The target was a bacterial PepSY domain-containing protein, or possibly one domain of it. The site spanned a helix, a strand and neighbouring loops, and the binder was a nanobody, numbered sequentially along its chain.

Target sequence: MKITTSIFIGFMLFASQAVALSKSDVRKIIKEAYPGARISEVEKETYKGEKIYEVDFRHDGNRLEAIIGLDGSIIKVDIDD

Starting nanobody: QVQLQESGGGSVQAGGSLRLSCVASGSSRPLLVMDWYRQAPGKQRELVAGILSFGLTNYGDFVKGRFTISRDNAKNTVYLQMDSLKPEDTAVYYCAAAGPVRSPGSYDYWGHGTQVTVSS

Folding the sequences together gives this model.
Amino acid sequence: MKITTSIFIGFMLFASQAVALSKSDVRKIIKEAYPGARISEVEKETYKGEKIYEVDFRHDGNRLEAIIGLDGSIIKVDIDD
Amino acid sequence: QVQLQESGGGSVQAGGSLRLSCVASGSSRPLLVMDWYRQAPGKQRELVAGILSFGLTNYGDFVKGRFTISRDNAKNTVYLQMDSLKPEDTAVYYCAAAGPVRSPGSYDYWGHGTQVTVSS
């Protein structure tokens, strides 16, 4: 259960009793957004008070880190060097 | 450019059923997210159901098993089967779609909506 009710989108994505987003689902999302990605780690974490997935992967010669919300949104992607 | 067009709305008596469809045109690939929202007059828009391109689904709490979302990726179409309809389900139903990179709860595209009216 989540997070601020004032972020109904977040809570409905989070609060529709949480999309049961698995690590396998998260890998599918990353590979859809970044074809050819080589995923090294998927961890469930807390980001700004909300549960999310953190994904470490390589794509096009870069080491990248993505934050994925429980609704499957890729919220942020950083170069992770 | 992607456009979403809803269909299947109409009037039905309480206890009845309707099936909504939403076709996405202008995209050569299935969109990651295709969701249904609804909005009744004077109320905030609320999530009815969502489905990801690989089939994972979620539902608003008020649905309580009465609605079923599905999609046909070959047709870029999402469906909402609505059973056991109640007058409280009366609203405009909107299709919303997005790719993977987005803010939580945001959508890249919205349809124009289809009216569902449930009378007692």

All structures and outcomes here were computed, and none was checked by experiment. Each design was built on the best so far, called the baseline, and compared with it. Swapped residues always belong to the nanobody, and the residues they contact belong to the target.

The first design swapped Leu32 to Val in CDR1 and Asn58 to Asp in CDR2. Leu32 had rested against Ile29 on the target's helix, and Asn58 against Val19. Predicted affinity was lower, and no reliable binding position emerged. Either a shorter hydrophobic side chain or a new charge beside valine could have been responsible.

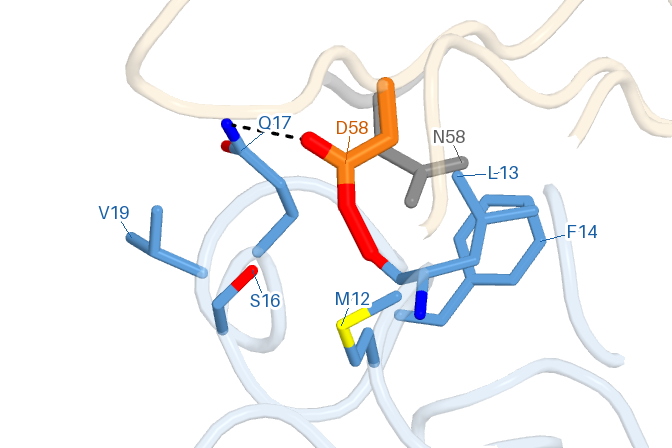
Asn58 to Asp near the target's Gln17 and Val19, with the old side chain gray, the new one orange and target residues blue. Each close-up shows one of several predicted models, with close polar atoms joined by dashes; the text goes by what most predictions agree on, which may be fewer bonds.

Next came Arg102 to Trp and Gly105 to Ser, in CDR3. Arg102 had formed a salt bridge with Asp71, hydrogen-bonded to its backbone, lain against Ser73 and paired backbones with Ile74. The backbone of Gly105 also bonded to Asp71. The swaps were predicted to diminish binding. The complex became uncertain, perhaps because both disturbed the loop's hold around Asp71.

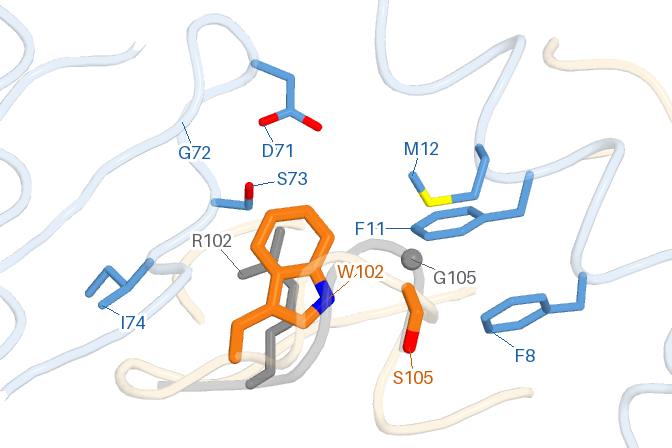
Arg102 to Trp and Gly105 to Ser, with the target's Asp71, Ser73 and Ile74.

Leu56 to Lys was paired with Pro104 to Tyr. The leucine had touched Val19 and Leu21, and the proline Ile75. Predicted affinity was higher, and this became the baseline. In a shifted pose, Lys56 kept Val19, formed a salt bridge with Asp25 and hydrogen-bonded to the Ala20 backbone, while Tyr104 spread across Phe11, Gly69, Asp71 and Ile75. The nanobody's Arg29 also bonded to the backbone of the target's Glu32. Complementary charge and a broad ring may both have helped.

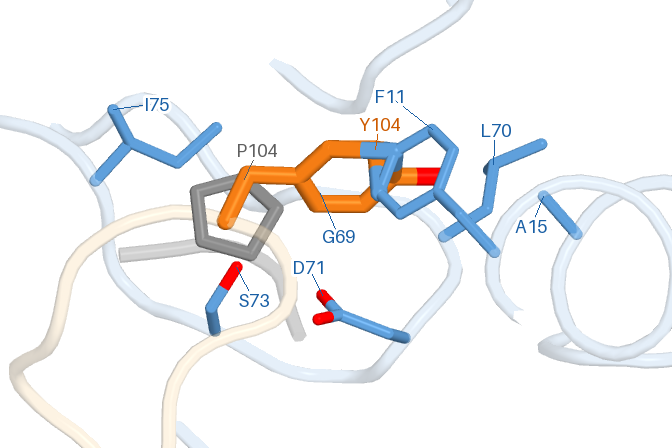
Pro104 to Tyr, with the target's Phe11, Gly69, Asp71 and Ile75.

The following design combined Phe54 to Leu with Tyr104 to Phe. Phe54 had lain on the helix across Asp25, Lys28 and Ile29, and Tyr104 on the patch just described. Predicted affinity was much lower, with no dependable pose. One swap removed a ring and the other only a hydroxyl, making the former the likelier cause.

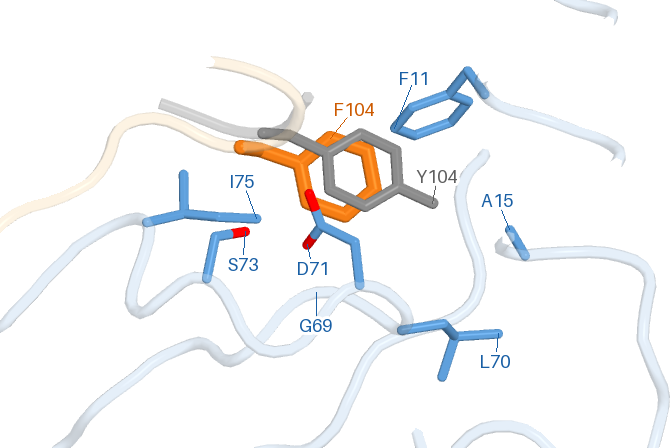
Tyr104 to Phe, with the target's Phe11, Gly69, Asp71 and Ile75.

Asn58 to Leu was then tried with Tyr104 to Met. Asn58 by now only grazed Gln17, while Tyr104 held its broad patch. Together they were predicted to diminish binding. The pose moved, Leu58 found no lasting partner, and Met104 kept only Gly69 and Ile75, suggesting that a flexible chain covered this surface less well than a ring.

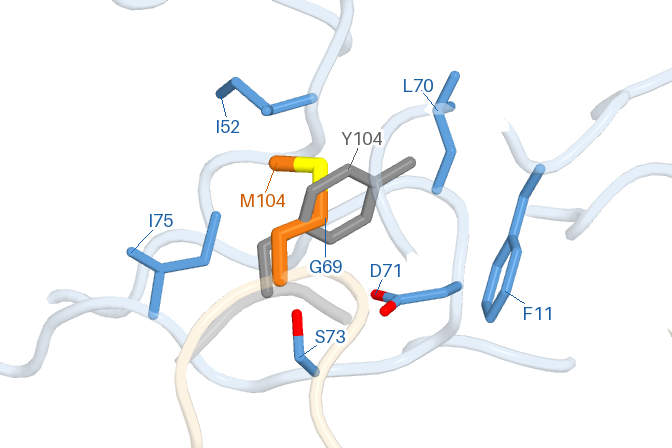
Tyr104 to Met, with the target's Gly69, Asp71 and Ile75.

In CDR2, Leu52 to Phe accompanied Tyr59 to Phe. Leu52 had just brushed Leu21, and Tyr59 had no consistent contact. This pair was predicted to boost binding and was carried forward. Phe52 settled against Leu21 and Gly72, plausibly filling space that leucine had left, though the swaps were not tested separately. Phe59 stayed clear of the target, and the nanobody's Arg29 lost its hydrogen bond.

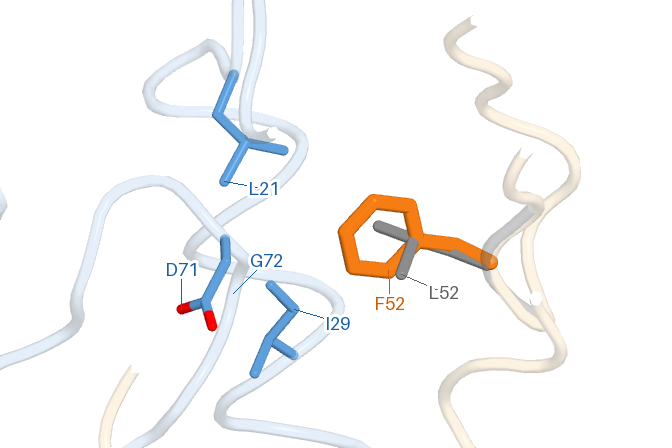
Leu52 to Phe, with the target's Leu21 and Gly72.

Another design made the swaps Phe54 to Glu and Gly105 to Glu, at the helix contact and the backbone bond to Asp71. Predicted affinity was far lower, and the nanobody could not be placed reliably. Each new carboxylate would have been near a target aspartate, Asp25 or Asp71, so repulsion may have compounded the loss of the ring.

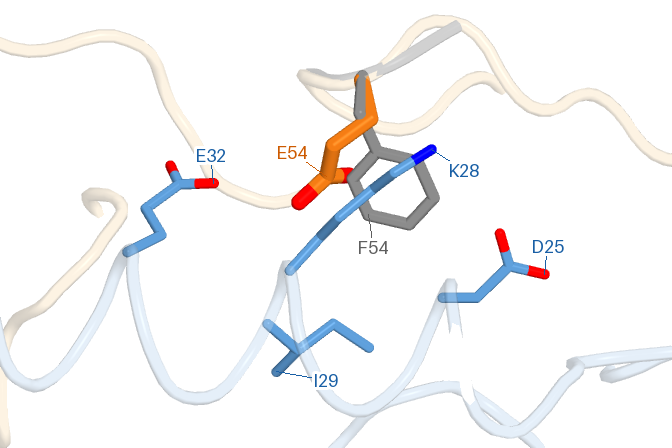
Phe54 to Glu, with the target's Asp25, Lys28, Ile29 and Glu32.

Leu32 to Asn and Gly105 to Asn altered the residues touching Ile29 and Asp71, respectively. They were predicted to diminish binding sharply, leaving no clear pose. A polar amide is a poor partner for isoleucine, and replacing glycine may have strained the loop.

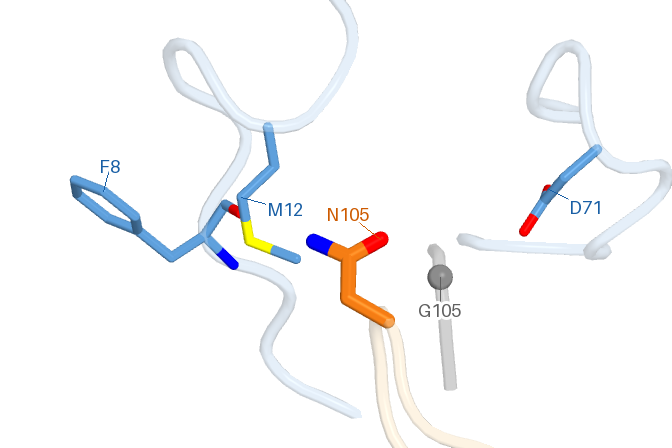
Gly105 to Asn, with the target's Phe8, Met12 and Asp71.

Asn58 to Leu was then tested alone, on a baseline where Asn58 made no persistent contact. Predicted affinity was much lower, and the pose was uncertain. Contacts did not explain this, but the swap may also have contributed to the earlier result with Met104.

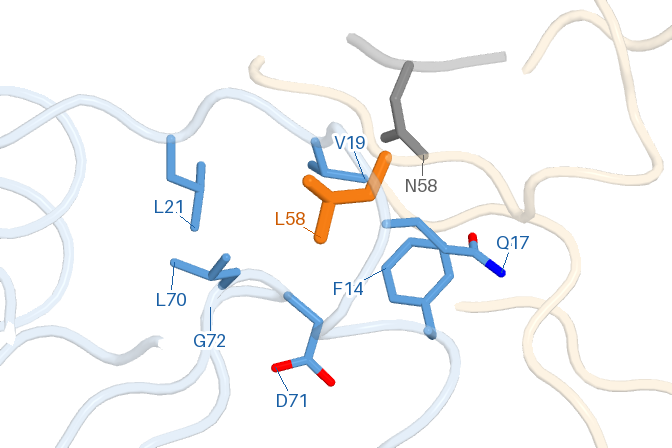
Asn58 to Leu, with the target's Gln17, Val19 and Leu21.

Pro30 to Ile changed a CDR1 residue that skimmed the target's Glu32. Predicted affinity came out higher, so the swap joined the baseline. Ile30 touched Glu32 just as lightly, leaving the gain unexplained by contacts; removing proline may have let the loop relax.

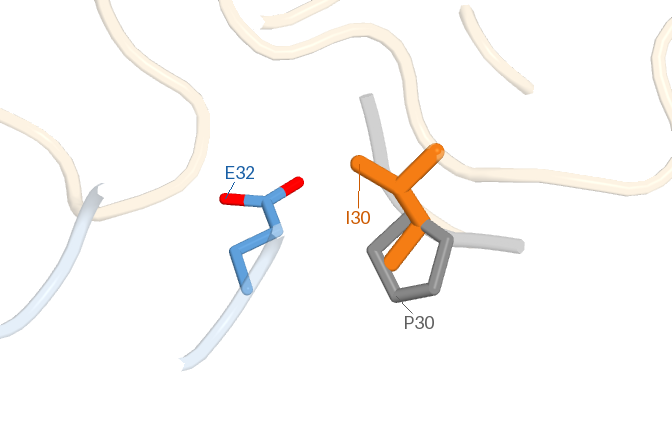
Pro30 to Ile, with the target's Glu32.

Nearby, Ser28 to Thr replaced a residue with no regular target contact. Predicted affinity was essentially unchanged, and the baseline stood. Thr28 also stayed off the target, which probably explained the tolerance, although Tyr104 lost touch with Ile75.

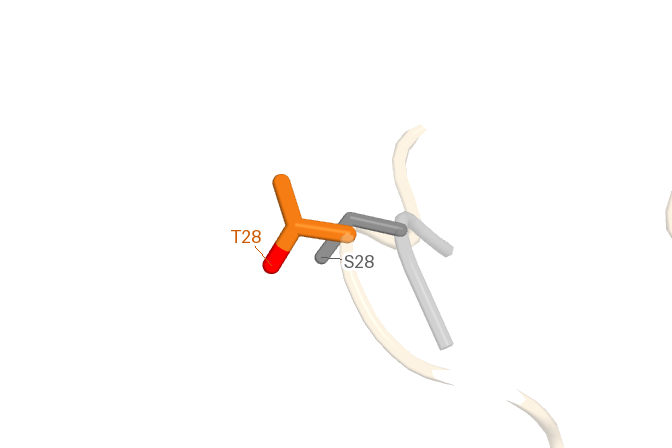
Ser28 to Thr, with no target residue close enough to draw.

Leu32 to Ile came with Ser103 to Pro. Leu32 had sat against Ile29, and Ser103 had glanced off Ser73. The design was predicted to boost binding and became the baseline. Both new residues kept those contacts, but the pose shifted, Pro100 stopped packing against Ile74, and Arg102 lost its salt bridge. The contacts offered no clear reason for the gain, though proline may have stiffened CDR3 helpfully.

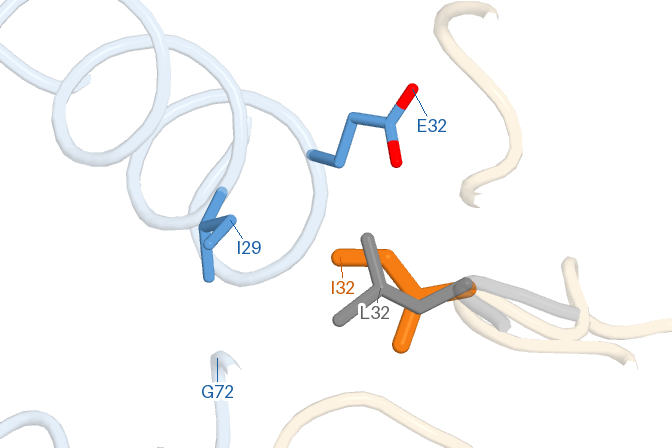
Leu32 to Ile, with the target's Ile29, Glu32 and Gly72.

The next swaps were Lys56 to Asp and Ser106 to Pro. Lys56 had engaged Asp25 and the Ala20 backbone, while Ser106 lightly touched Asp71. Predicted affinity was far lower, with no trustworthy pose. Reversing the charge probably turned attraction to Asp25 into repulsion, and proline could also have distorted CDR3.

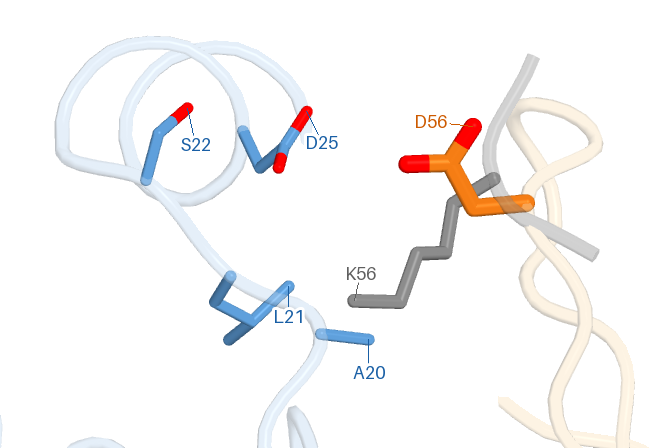
Lys56 to Asp, with the target's Ala20 and Asp25.

Arg102 to Lys was made on its own. The arginine still touched Ser73 and bonded to the backbones of Asp71 and Ile74. This swap was predicted to diminish binding greatly, and the complex was poorly defined. Positive charge alone seemed insufficient: arginine's flat guanidinium group reaches farther and offers more hydrogen-bond donors than lysine's amine.

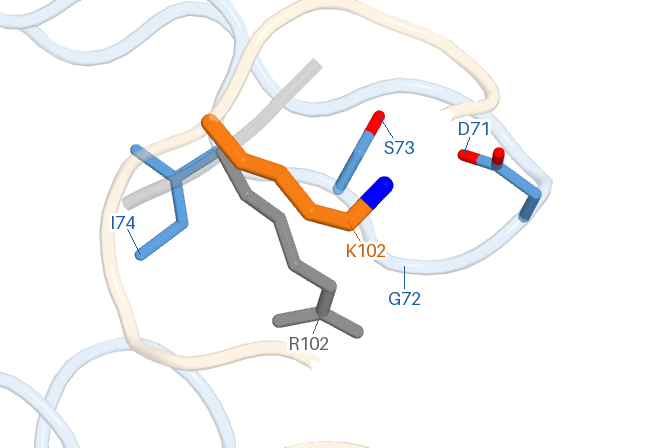
Arg102 to Lys, with the target's Asp71, Gly72, Ser73 and Ile74.

Phe54 to Asn, also made alone, replaced the ring lying across Asp25, Lys28 and Ile29. Predicted affinity was much lower, and no convincing pose remained. Taken with the leucine and glutamate designs, this suggested that the helix needed a broad aromatic face.

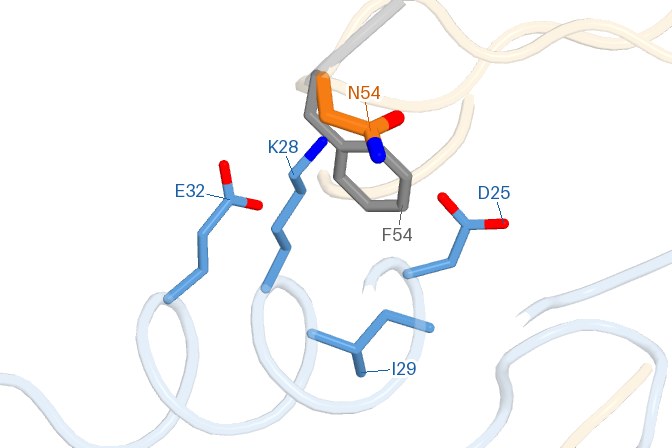
Phe54 to Asn, with the target's Asp25, Lys28 and Ile29.

Lys56 to Ile and Gly105 to Tyr changed the partners of Asp25 and Ala20, and of Asp71. The pair was predicted to diminish binding substantially. Ile56 still touched Asp25 but made neither the salt bridge nor the Ala20 bond, whereas Tyr105 kept its backbone bond and packed against Phe11 and Asp71. Losing lysine's polar contacts was a likely cause, though tyrosine may have shared the blame.

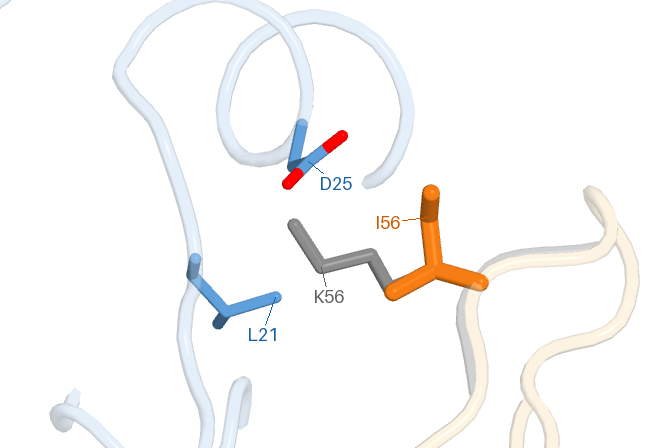
Lys56 to Ile, with the target's Leu21 and Asp25.

Phe52 to Tyr was combined with Val101 to Trp. Phe52 had covered Leu21 and Gly72, and Val101 had touched Ile74. Predicted affinity was about the same, so neither was kept. In a shifted pose, Tyr52 traded Gly72 for Asp71, bonding to its backbone, and Trp101 added Ala33 and Tyr34, hydrogen-bonding to the latter. Lys56 also reached Leu21, and Pro100 regained Ile74. The cost of burying polar groups may have offset the extra contacts.

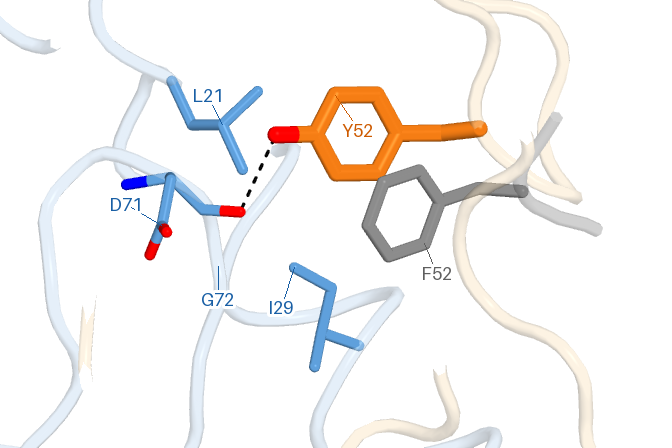
Phe52 to Tyr, with the target's Leu21, Asp71 and Gly72.

Pro103 to Ala was paired with Tyr104 to Phe. Pro103 had grazed Ser73, and Tyr104 had covered Gly69, Asp71 and Ile75. Predicted affinity held level, and the baseline stayed. Both replacements kept the same contacts, suggesting that the hydroxyl was dispensable and that Phe54 to Leu drove the earlier loss seen alongside Phe104.

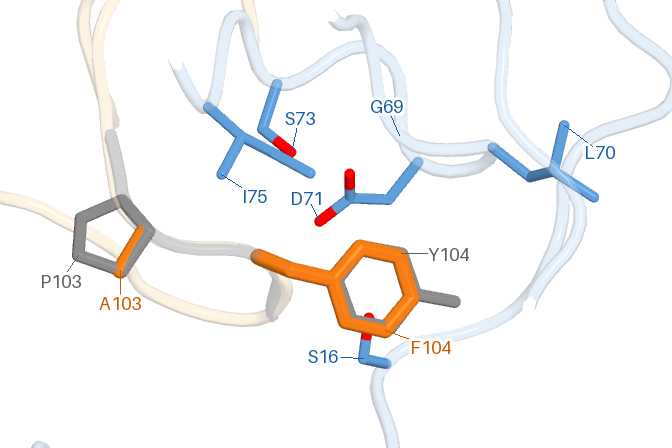
Pro103 to Ala and Tyr104 to Phe, with the target's Gly69, Asp71, Ser73 and Ile75.

The best design overall therefore carried Pro30 to Ile, Leu32 to Ile, Leu52 to Phe, Leu56 to Lys, Tyr59 to Phe, Ser103 to Pro and Pro104 to Tyr. Its predicted affinity was far higher than the starting nanobody's, and its interface was modelled with confidence.

Final nanobody: QVQLQESGGGSVQAGGSLRLSCVASGSSRILIVMDWYRQAPGKQRELVAGIFSFGKTNFGDFVKGRFTISRDNAKNTVYLQMDSLKPEDTAVYYCAAAGPVRPYGSYDYWGHGTQVTVSS

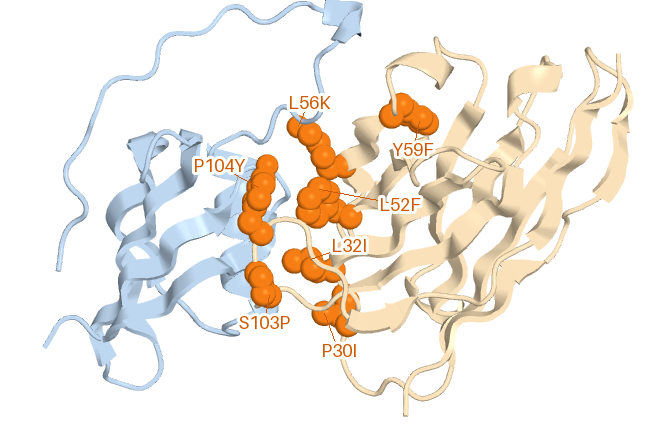
The final complex, with the target pale blue, the nanobody pale orange and side chains that differ from the start as orange spheres.

Against the target's helix, the predictions favored a nanobody with phenylalanine at 54, a hydrophobic isoleucine at 32 facing Ile29, and lysine at 56 reaching Asp25 and Ala20. Ser53 bonded to the target's Glu32, though it was never varied. Along the strand, they favored arginine at 102, with Pro100 and Arg102 pairing backbones with Ile74. Aromatic rings suited position 52, against Leu21, and position 104, over Gly69, Asp71 and Ile75. Isoleucine at 30 was favored despite making little contact.

The predictions argued against smaller or polar residues at 54, lysine as a stand-in for Arg102, and new negative charges near Asp25 or Asp71. They also favored leaving Asn58 and Gly105 alone: every design that replaced either had lower predicted affinity, although Gly105 was only ever changed alongside another swap.